# Reshaping a minibinder against an Imm26 family immunity protein

The target is an Imm26 family immunity protein from Gammaproteobacteria, and the binder is a helical miniprotein of 68 residues.

Target sequence: MSMSRTIVKPGDVYSVPLEDGRYSYAQALESPEFAFFDVATETELTAEEAISHPLMFRIWVHKSSLKTWNKLGKVPISEQLSKQVPRFKQNALNGKLSIYINGQETPASLDEVRGLECAAVWEGSHILSRIRDHLAGQENLWVSSMQPKQKG

Starting binder: MSKKKEKLIEELAELLDEIENKYLGEENPELSQIVRQLRFYTIKPQSEKELKELIKFAKKIKKYLEKQ

The two are predicted to dock like this:
């Protein structure tokens, strides 16, 4: 048996060890996107139980992050989560903003991108930090660093 | 996708992995932000010209970090 070689398929649900004795949960969407659910438990939930909780956030995940995650099963992706969501991009050199959705990139203002997730790929330790801060009702350093910025 | 474009994407991804693994972004949130955003282009790649510019940029970051 080889549990470490499972390929990620849309609908796969994972427990995400938080390294504090709790688990949170994620469902694979269209690669490499995952939905994270607003729940943490000391004992692993079933896949169906995990995805019944409200959405915490949806992000693109670097493949190395899954090294510590455990596959729970596969559950159909909800209609809401099957839809593409807008994200913003900000050019690191000139500060220009755009909205990215459905493979399309459109120039945008700061007001138009306010509240959108950044078009960025997250890795494991930063994901865990974000989850723990959210559950504690605290601001997350990595999320704060990714906010759209006014031109200098 | 052309073989040349695929090779550029692999080169960019490798550079970003090296930067992250060697210089741990937890101590530098601005650098971590940049790396996360650049990884977007390994998933939703741009033109060969743009990929070459991004690779050049990533190499400059790596060189700067090697001096610290």

The site on the target spans strands (W60, K89, Y100), loops (P32, H62, A92, L93, C118 to E123) and helices (H126, L141, W142, S145, M146). The starting binder meets it mainly with its second helix. Every structure and every effect on binding here comes from computation rather than experiment.

Each trial makes one or more swaps in the baseline, the best binder so far, and is compared with it.

## 1. Q33G

Q: Binder Q33, in helix 2, rests against target S145 and M146. What does Q33G do?

A: It gives a better predicted binder and becomes the baseline. G33 only grazes M146, but binder P29 gains a backbone hydrogen bond to S145 and binder F57 meets target A92. Binder R39 loses its hydrogen bond to target H62. Removing the side chain may let the helix settle more snugly.

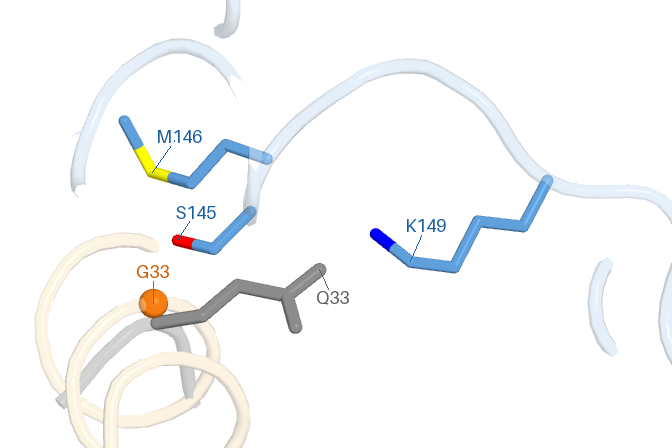
Q33G beside target S145, M146 and K149, with the old side chain gray, the new one orange and target residues blue. Only one of the repeated predictions is pictured each time, with dashes for its possible hydrogen bonds; the description keeps to bonds found in a majority of the models.

## 2. E26R

Q: Binder E26, in a loop, lies against target W142. Does reversing its charge with E26R matter?

A: Predicted affinity is about the same, so E26 stays. R26 only brushes W142, suggesting that neither the charge nor this contact is decisive.

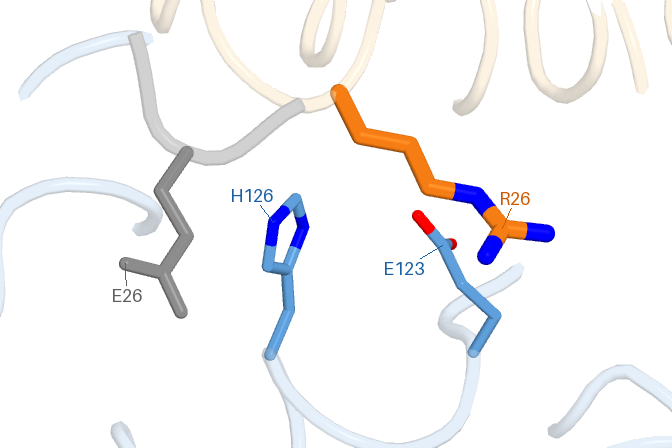
E26R with target E123 and H126, the old binder overlaid on the new pose.

## 3. E20K

Q: Binder E20, in helix 1, sits near target E123, which is also negative. How does E20K fare?

A: Predicted affinity is higher, and the swap is kept. K20 lies against E123 and forms a salt bridge with it, while binder E27 picks up target W142. Turning repulsion into attraction is the likely reason.

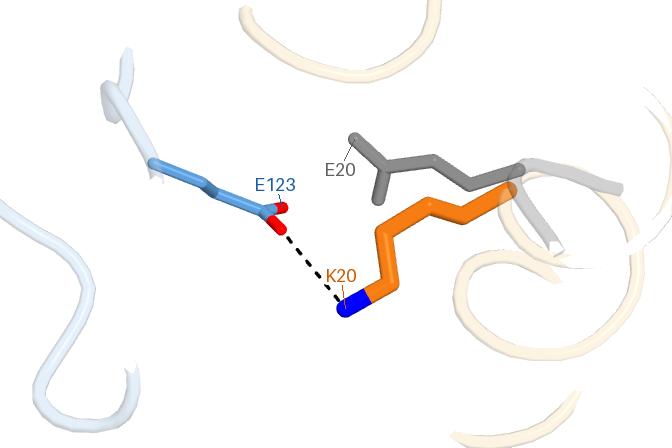
E20K next to target E123.

## 4. K44F

Q: Binder K44, in the loop after helix 2, just reaches target Y100. What comes of K44F?

A: A better predicted binder, and a new baseline. F44 nestles against target P32 and W60, nonpolar rings that probably suit phenylalanine more than a charged lysine. Binder Y41 gains a hydrogen bond to target K89, while binder E27 and F40 lose target W142 and A119, respectively.

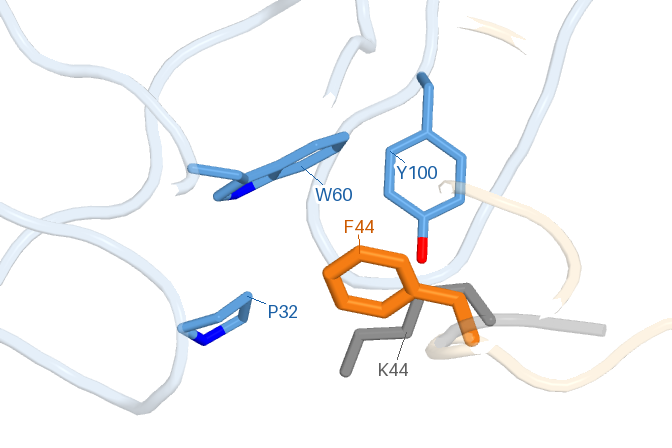
K44F among target P32, W60 and Y100.

## 5. R39S

Q: Binder R39, in helix 2, contacts target H62 and V121 and forms a salt bridge with E123. What happens with R39S?

A: Predicted affinity is far lower, so R39 stays. Serine holds on to V121 alone, and the hydrogen bond from binder Y41 to target K89 also goes. Arginine's reach and positive charge both seem useful here.

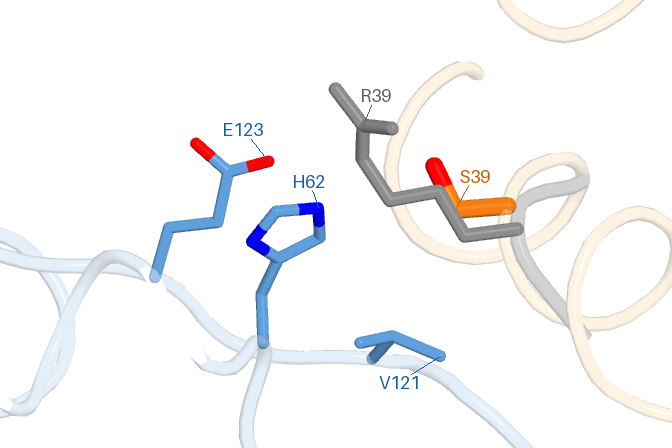
R39S with target H62, V121 and E123.

## 6. F40P

Q: Binder F40, in helix 2, sits against target W60, K89 and Y100. What does F40P change?

A: Predicted affinity hardly moves, and F40 remains. P40 keeps W60 and trades the others for target A120 and V121, while binder I43 loses V121. Proline often strains a helix, but its new contacts may offset the costs.

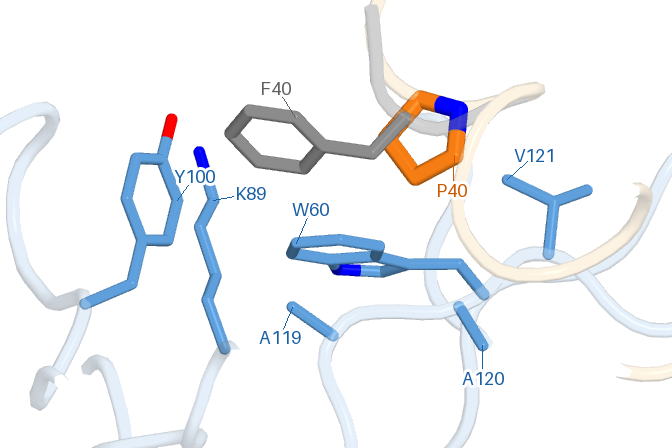
F40P amid target W60, K89, Y100, A120 and V121.

## 7. P29D

Q: Binder P29, at the start of helix 2, leans on target L141 and W142. What is the effect of P29D?

A: The design is a far poorer predicted binder and is dropped. D29 loses L141 and only skims W142. A charged carboxylate is probably a poor match for this greasy patch.

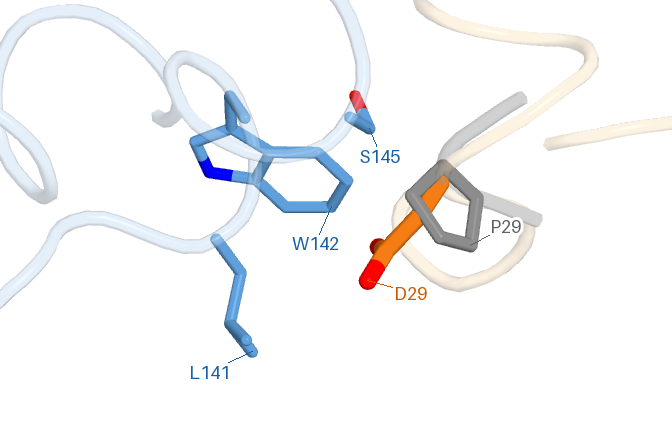
P29D near target L141, W142 and S145.

## 8. P29G

Q: What if P29G instead removes the binder side chain that meets target L141 and W142?

A: Predicted affinity is again far lower, and P29 stays. G29 makes only glancing contact with target W142 and S145. Binder R36 gains W142 and binder R39 a hydrogen bond to target H62, without rescuing the design. Since glycine is uncharged, lost packing on L141 is a plausible cause of both results.

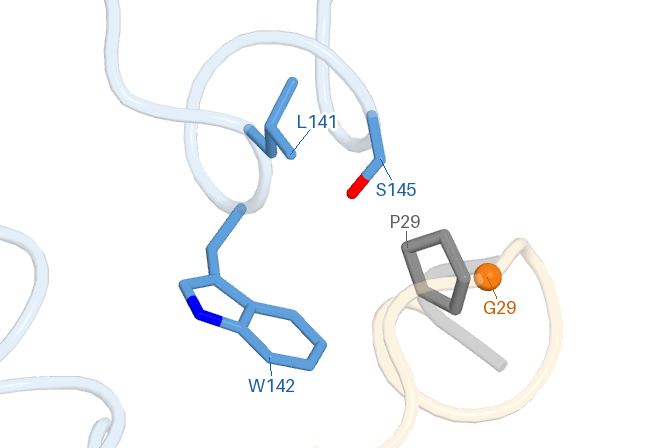
P29G near target L141, W142 and S145.

## 9. I34L

Q: Binder I34, in helix 2, has no consistent contact with the target. Does I34L make a difference?

A: Yes, it is a better predicted binder and is carried forward. L34 merely grazes target A92, so the contacts do not explain the gain. Leucine's greater preference for helices may contribute.

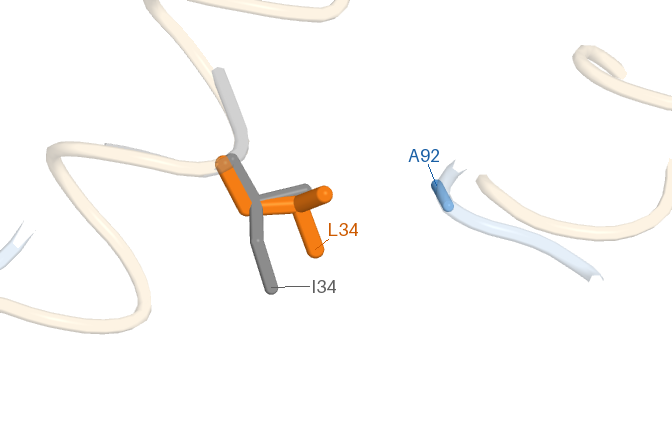
I34L with target A92.

## 10. R36M

Q: Binder R36, in helix 2, contacts target V121, W122 and M146, hydrogen bonds to H126, and shares a backbone hydrogen bond with V121. How does R36M do?

A: Predicted affinity is essentially unchanged, and the baseline stands. M36 keeps the backbone bond and lies against target W122, H126, W142 and M146. Binder Q37 gains M146 as binder P29 loses W142. Nonpolar packing may compensate for the lost H126 hydrogen bond.

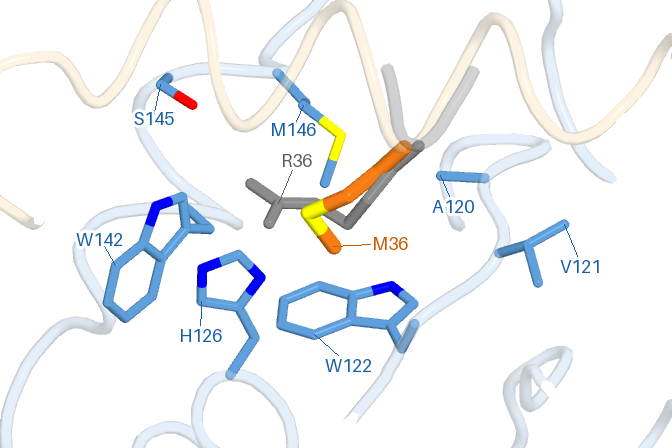
R36M among target V121, W122, H126, W142 and M146.

## 11. F57L

Q: Binder F57, in helix 3, covers target A92 and L93. What follows from F57L?

A: It is a comparable predicted binder and is not adopted. L57 keeps L93 but not A92, and binder Y41 slips off target K89. A smaller hydrophobic side chain appears sufficient.

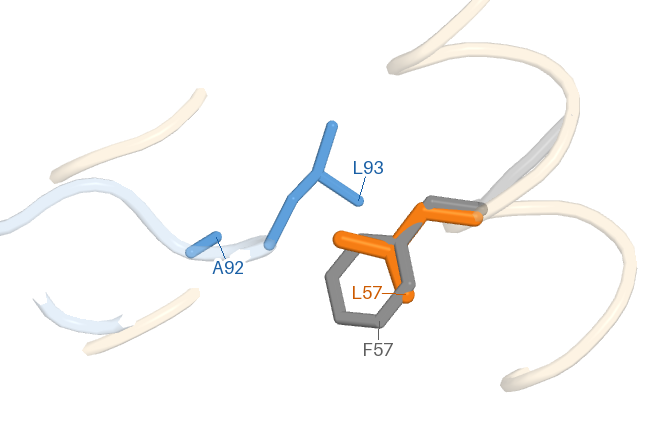
F57L beside target A92 and L93.

## 12. R36M+I43A+L54M+F57L

Q: In binder helix 2, R36 meets target V121, W122, H126 and M146, and I43 meets target P32 and V121. In helix 3, L54 brushes target L93, and F57 covers target A92 and L93. What does R36M+I43A+L54M+F57L do?

A: Predicted affinity is higher, and all four swaps enter the baseline. M36 keeps its backbone bond and contacts target V121, W122, H126, W142 and M146, while A43 only skims V121. Binder M54, L57 and E53 gather around target L93. Binder Q37 again gains M146, and P29 loses W142.

Fuller enclosure of L93 may help, but no single swap can take the credit. R36M and F57L each change little alone, and the other two are not tested separately.

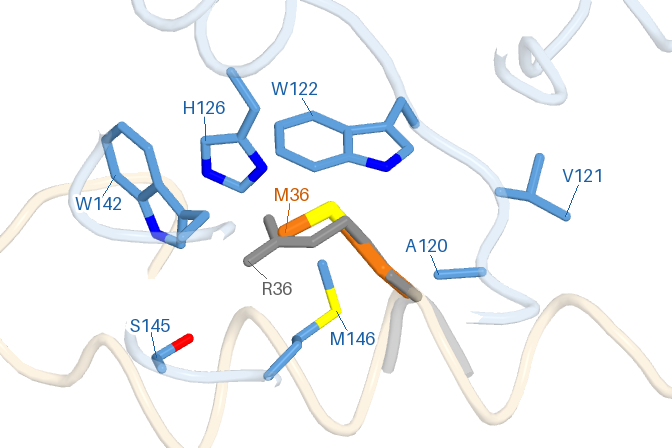
R36M, one swap of this set, with target V121, W122, H126, W142 and M146.

## 13. L24K

Q: Binder L24, in a loop, rests on target H126. What about L24K?

A: Predicted affinity holds level, and L24 is retained. K24 has no lasting contact with the target, so this contact probably contributes little.

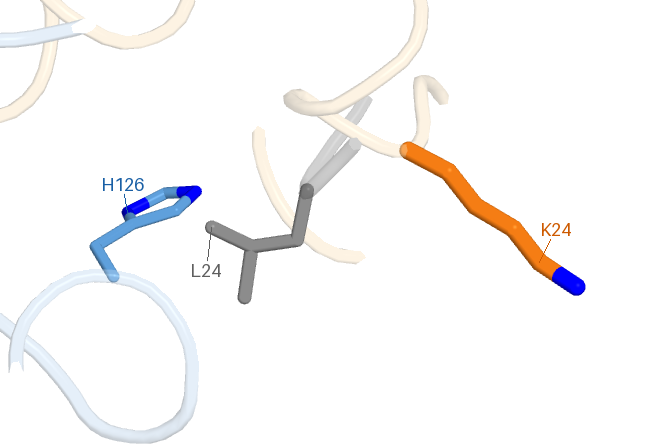
L24K with target H126.

## 14. P29M

Q: Binder P29 now touches target L141 and makes a backbone hydrogen bond to target S145. How does P29M turn out?

A: It is a similar predicted binder, so the baseline stays. M29 keeps L141 without the hydrogen bond, and binder E26 loses target W142. Set beside aspartate and glycine, this suggests that nonpolar contact with L141 matters more than proline's ring.

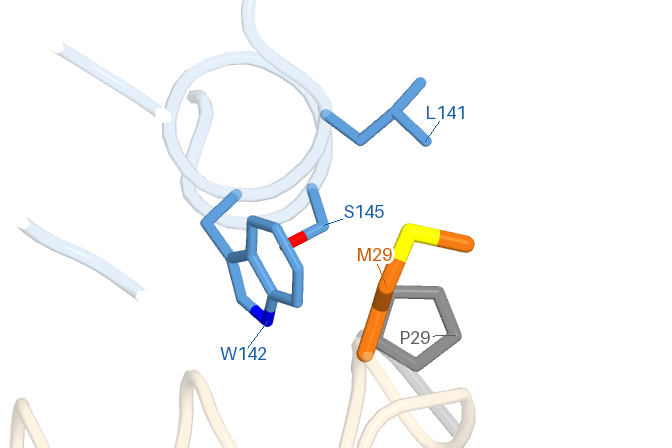
P29M near target L141, W142 and S145.

## 15. E30L+S32L+L34E+Y41K

Q: Along binder helix 2, E30 lightly touches target S145, S32 target H126 and W142, L34 target A92, and Y41 target K89. What results from E30L+S32L+L34E+Y41K?

A: A far poorer predicted binder, which is discarded. Its position on the target cannot be modelled reliably, so contacts offer no explanation. K41 might repel K89, or E34 might unsettle the binder's fold, but both are guesses.

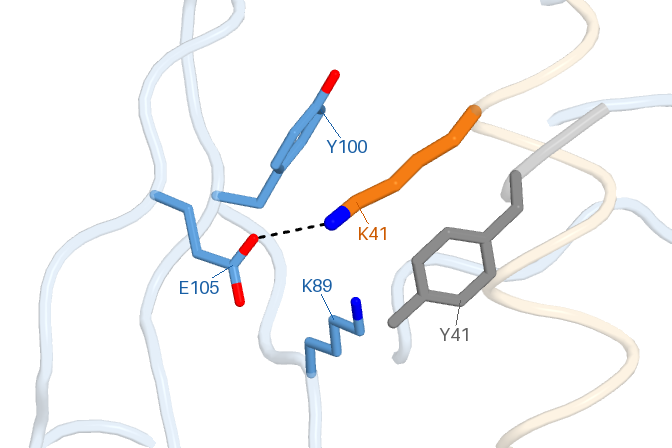
Y41K with target K89, Y100 and E105.

## 16. E30Q+A43I+F44L+L57I

Q: Binder E30 and A43 graze target S145 and V121, respectively. Binder F44 lies on target P32 and W60, and binder L57 on target L93. How does E30Q+A43I+F44L+L57I fare?

A: Predicted affinity is much lower, and none is kept. Q30 and I57 keep their partners, and I43 regains P32 and V121. L44 holds W60 but trades P32 for target Y100. Binder F40 gains target A119, and binder M54 loses L93. Losing the aromatic ring or loosening the grip on L93 could be responsible, though the swaps cannot be separated.

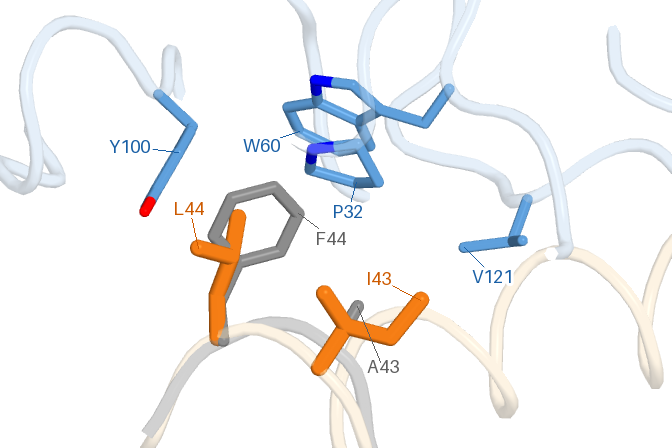
F44L and A43I with target P32, W60, Y100 and V121.

## 17. P29S+S32P+R39A+F44I

Q: Binder P29 meets target L141 and S145, and S32 brushes target H126 and W142. Binder R39 engages target H62, V121 and E123, and F44 target P32 and W60. What does P29S+S32P+R39A+F44I bring?

A: This is a much poorer predicted binder and is set aside. S29 keeps L141 but loses the S145 bond, and A39 retains only V121. The new binder proline presses on H126 and W142, and I44 adds target Y100. Elsewhere, binder E50 forms a salt bridge with target K89, F40 gains target A119, and E26 loses W142.

The lost E123 salt bridge is a likely contributor, given R39S, although a polar residue at 29 or a proline within the helix may also hurt.

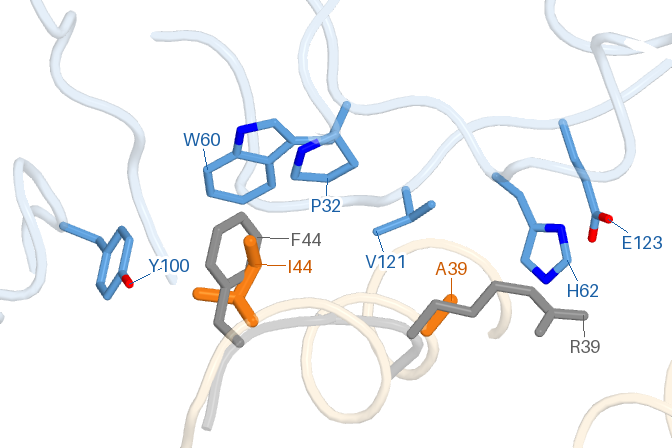
F44I and R39A with target P32, W60, H62, Y100, V121 and E123.

## 18. N28T

Q: Binder N28, in the loop before helix 2, makes no regular contact with the target. Does N28T alter anything?

A: Predicted affinity is much the same, so N28 stays. T28 just reaches target W142, which binder E26 loses. Binder F40 gains target A119 and binder E50 forms a salt bridge with target K89, apparently with little net effect.

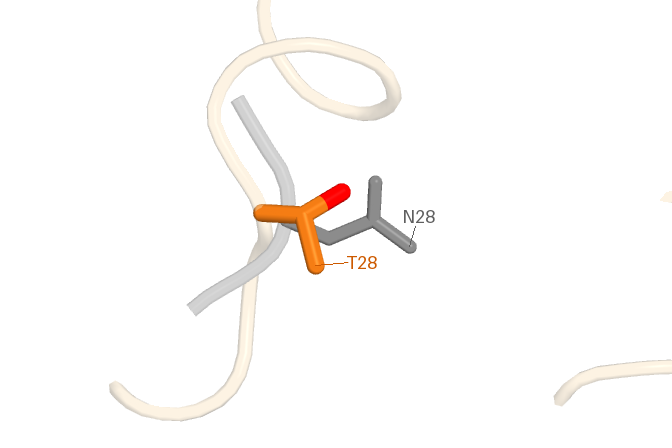
N28T, with no target residue near enough to be drawn.

## What this target wants from a binder

The best design is the baseline from trial 12, E20K+Q33G+I34L+R36M+I43A+K44F+L54M+F57L. It is a far better predicted binder than the start, and its interface is modelled with confidence.

Final binder: MSKKKEKLIEELAELLDEIKNKYLGEENPELSGLVMQLRFYTAFPQSEKELKEMIKLAKKIKKYLEKQ

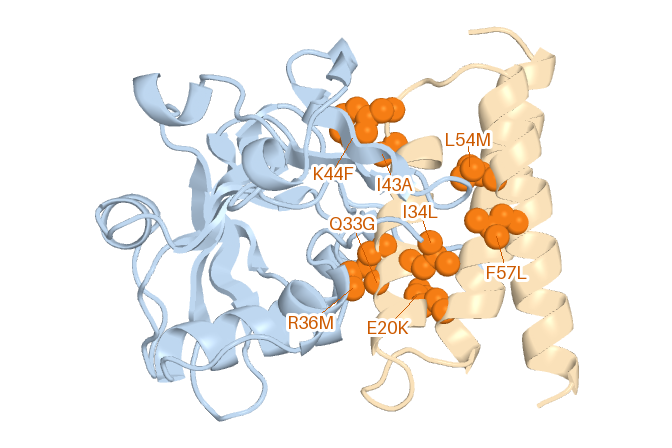
The final complex, with the target pale blue, the binder pale orange and side chains that differ from the start as orange spheres.

The predictions favor positive charge near target E123, supplied by binder K20 and R39, and largely nonpolar packing elsewhere. That means proline or methionine at binder position 29 against target L141, and phenylalanine at 44 against target P32 and W60. Binder M54 and L57 around target L93 are favored as part of a set that includes M36 and A43.

Along binder helix 2, the predictions prefer glycine to glutamine at 33 and leucine to isoleucine at 34. Position 36 takes a long side chain, arginine or methionine, while its backbone bonds to target V121. Position 40 meets target W60 with either phenylalanine or proline.

The predictions argue against a negative charge at binder position 20, aspartate or glycine at 29, a short side chain at 39, and lysine at 44.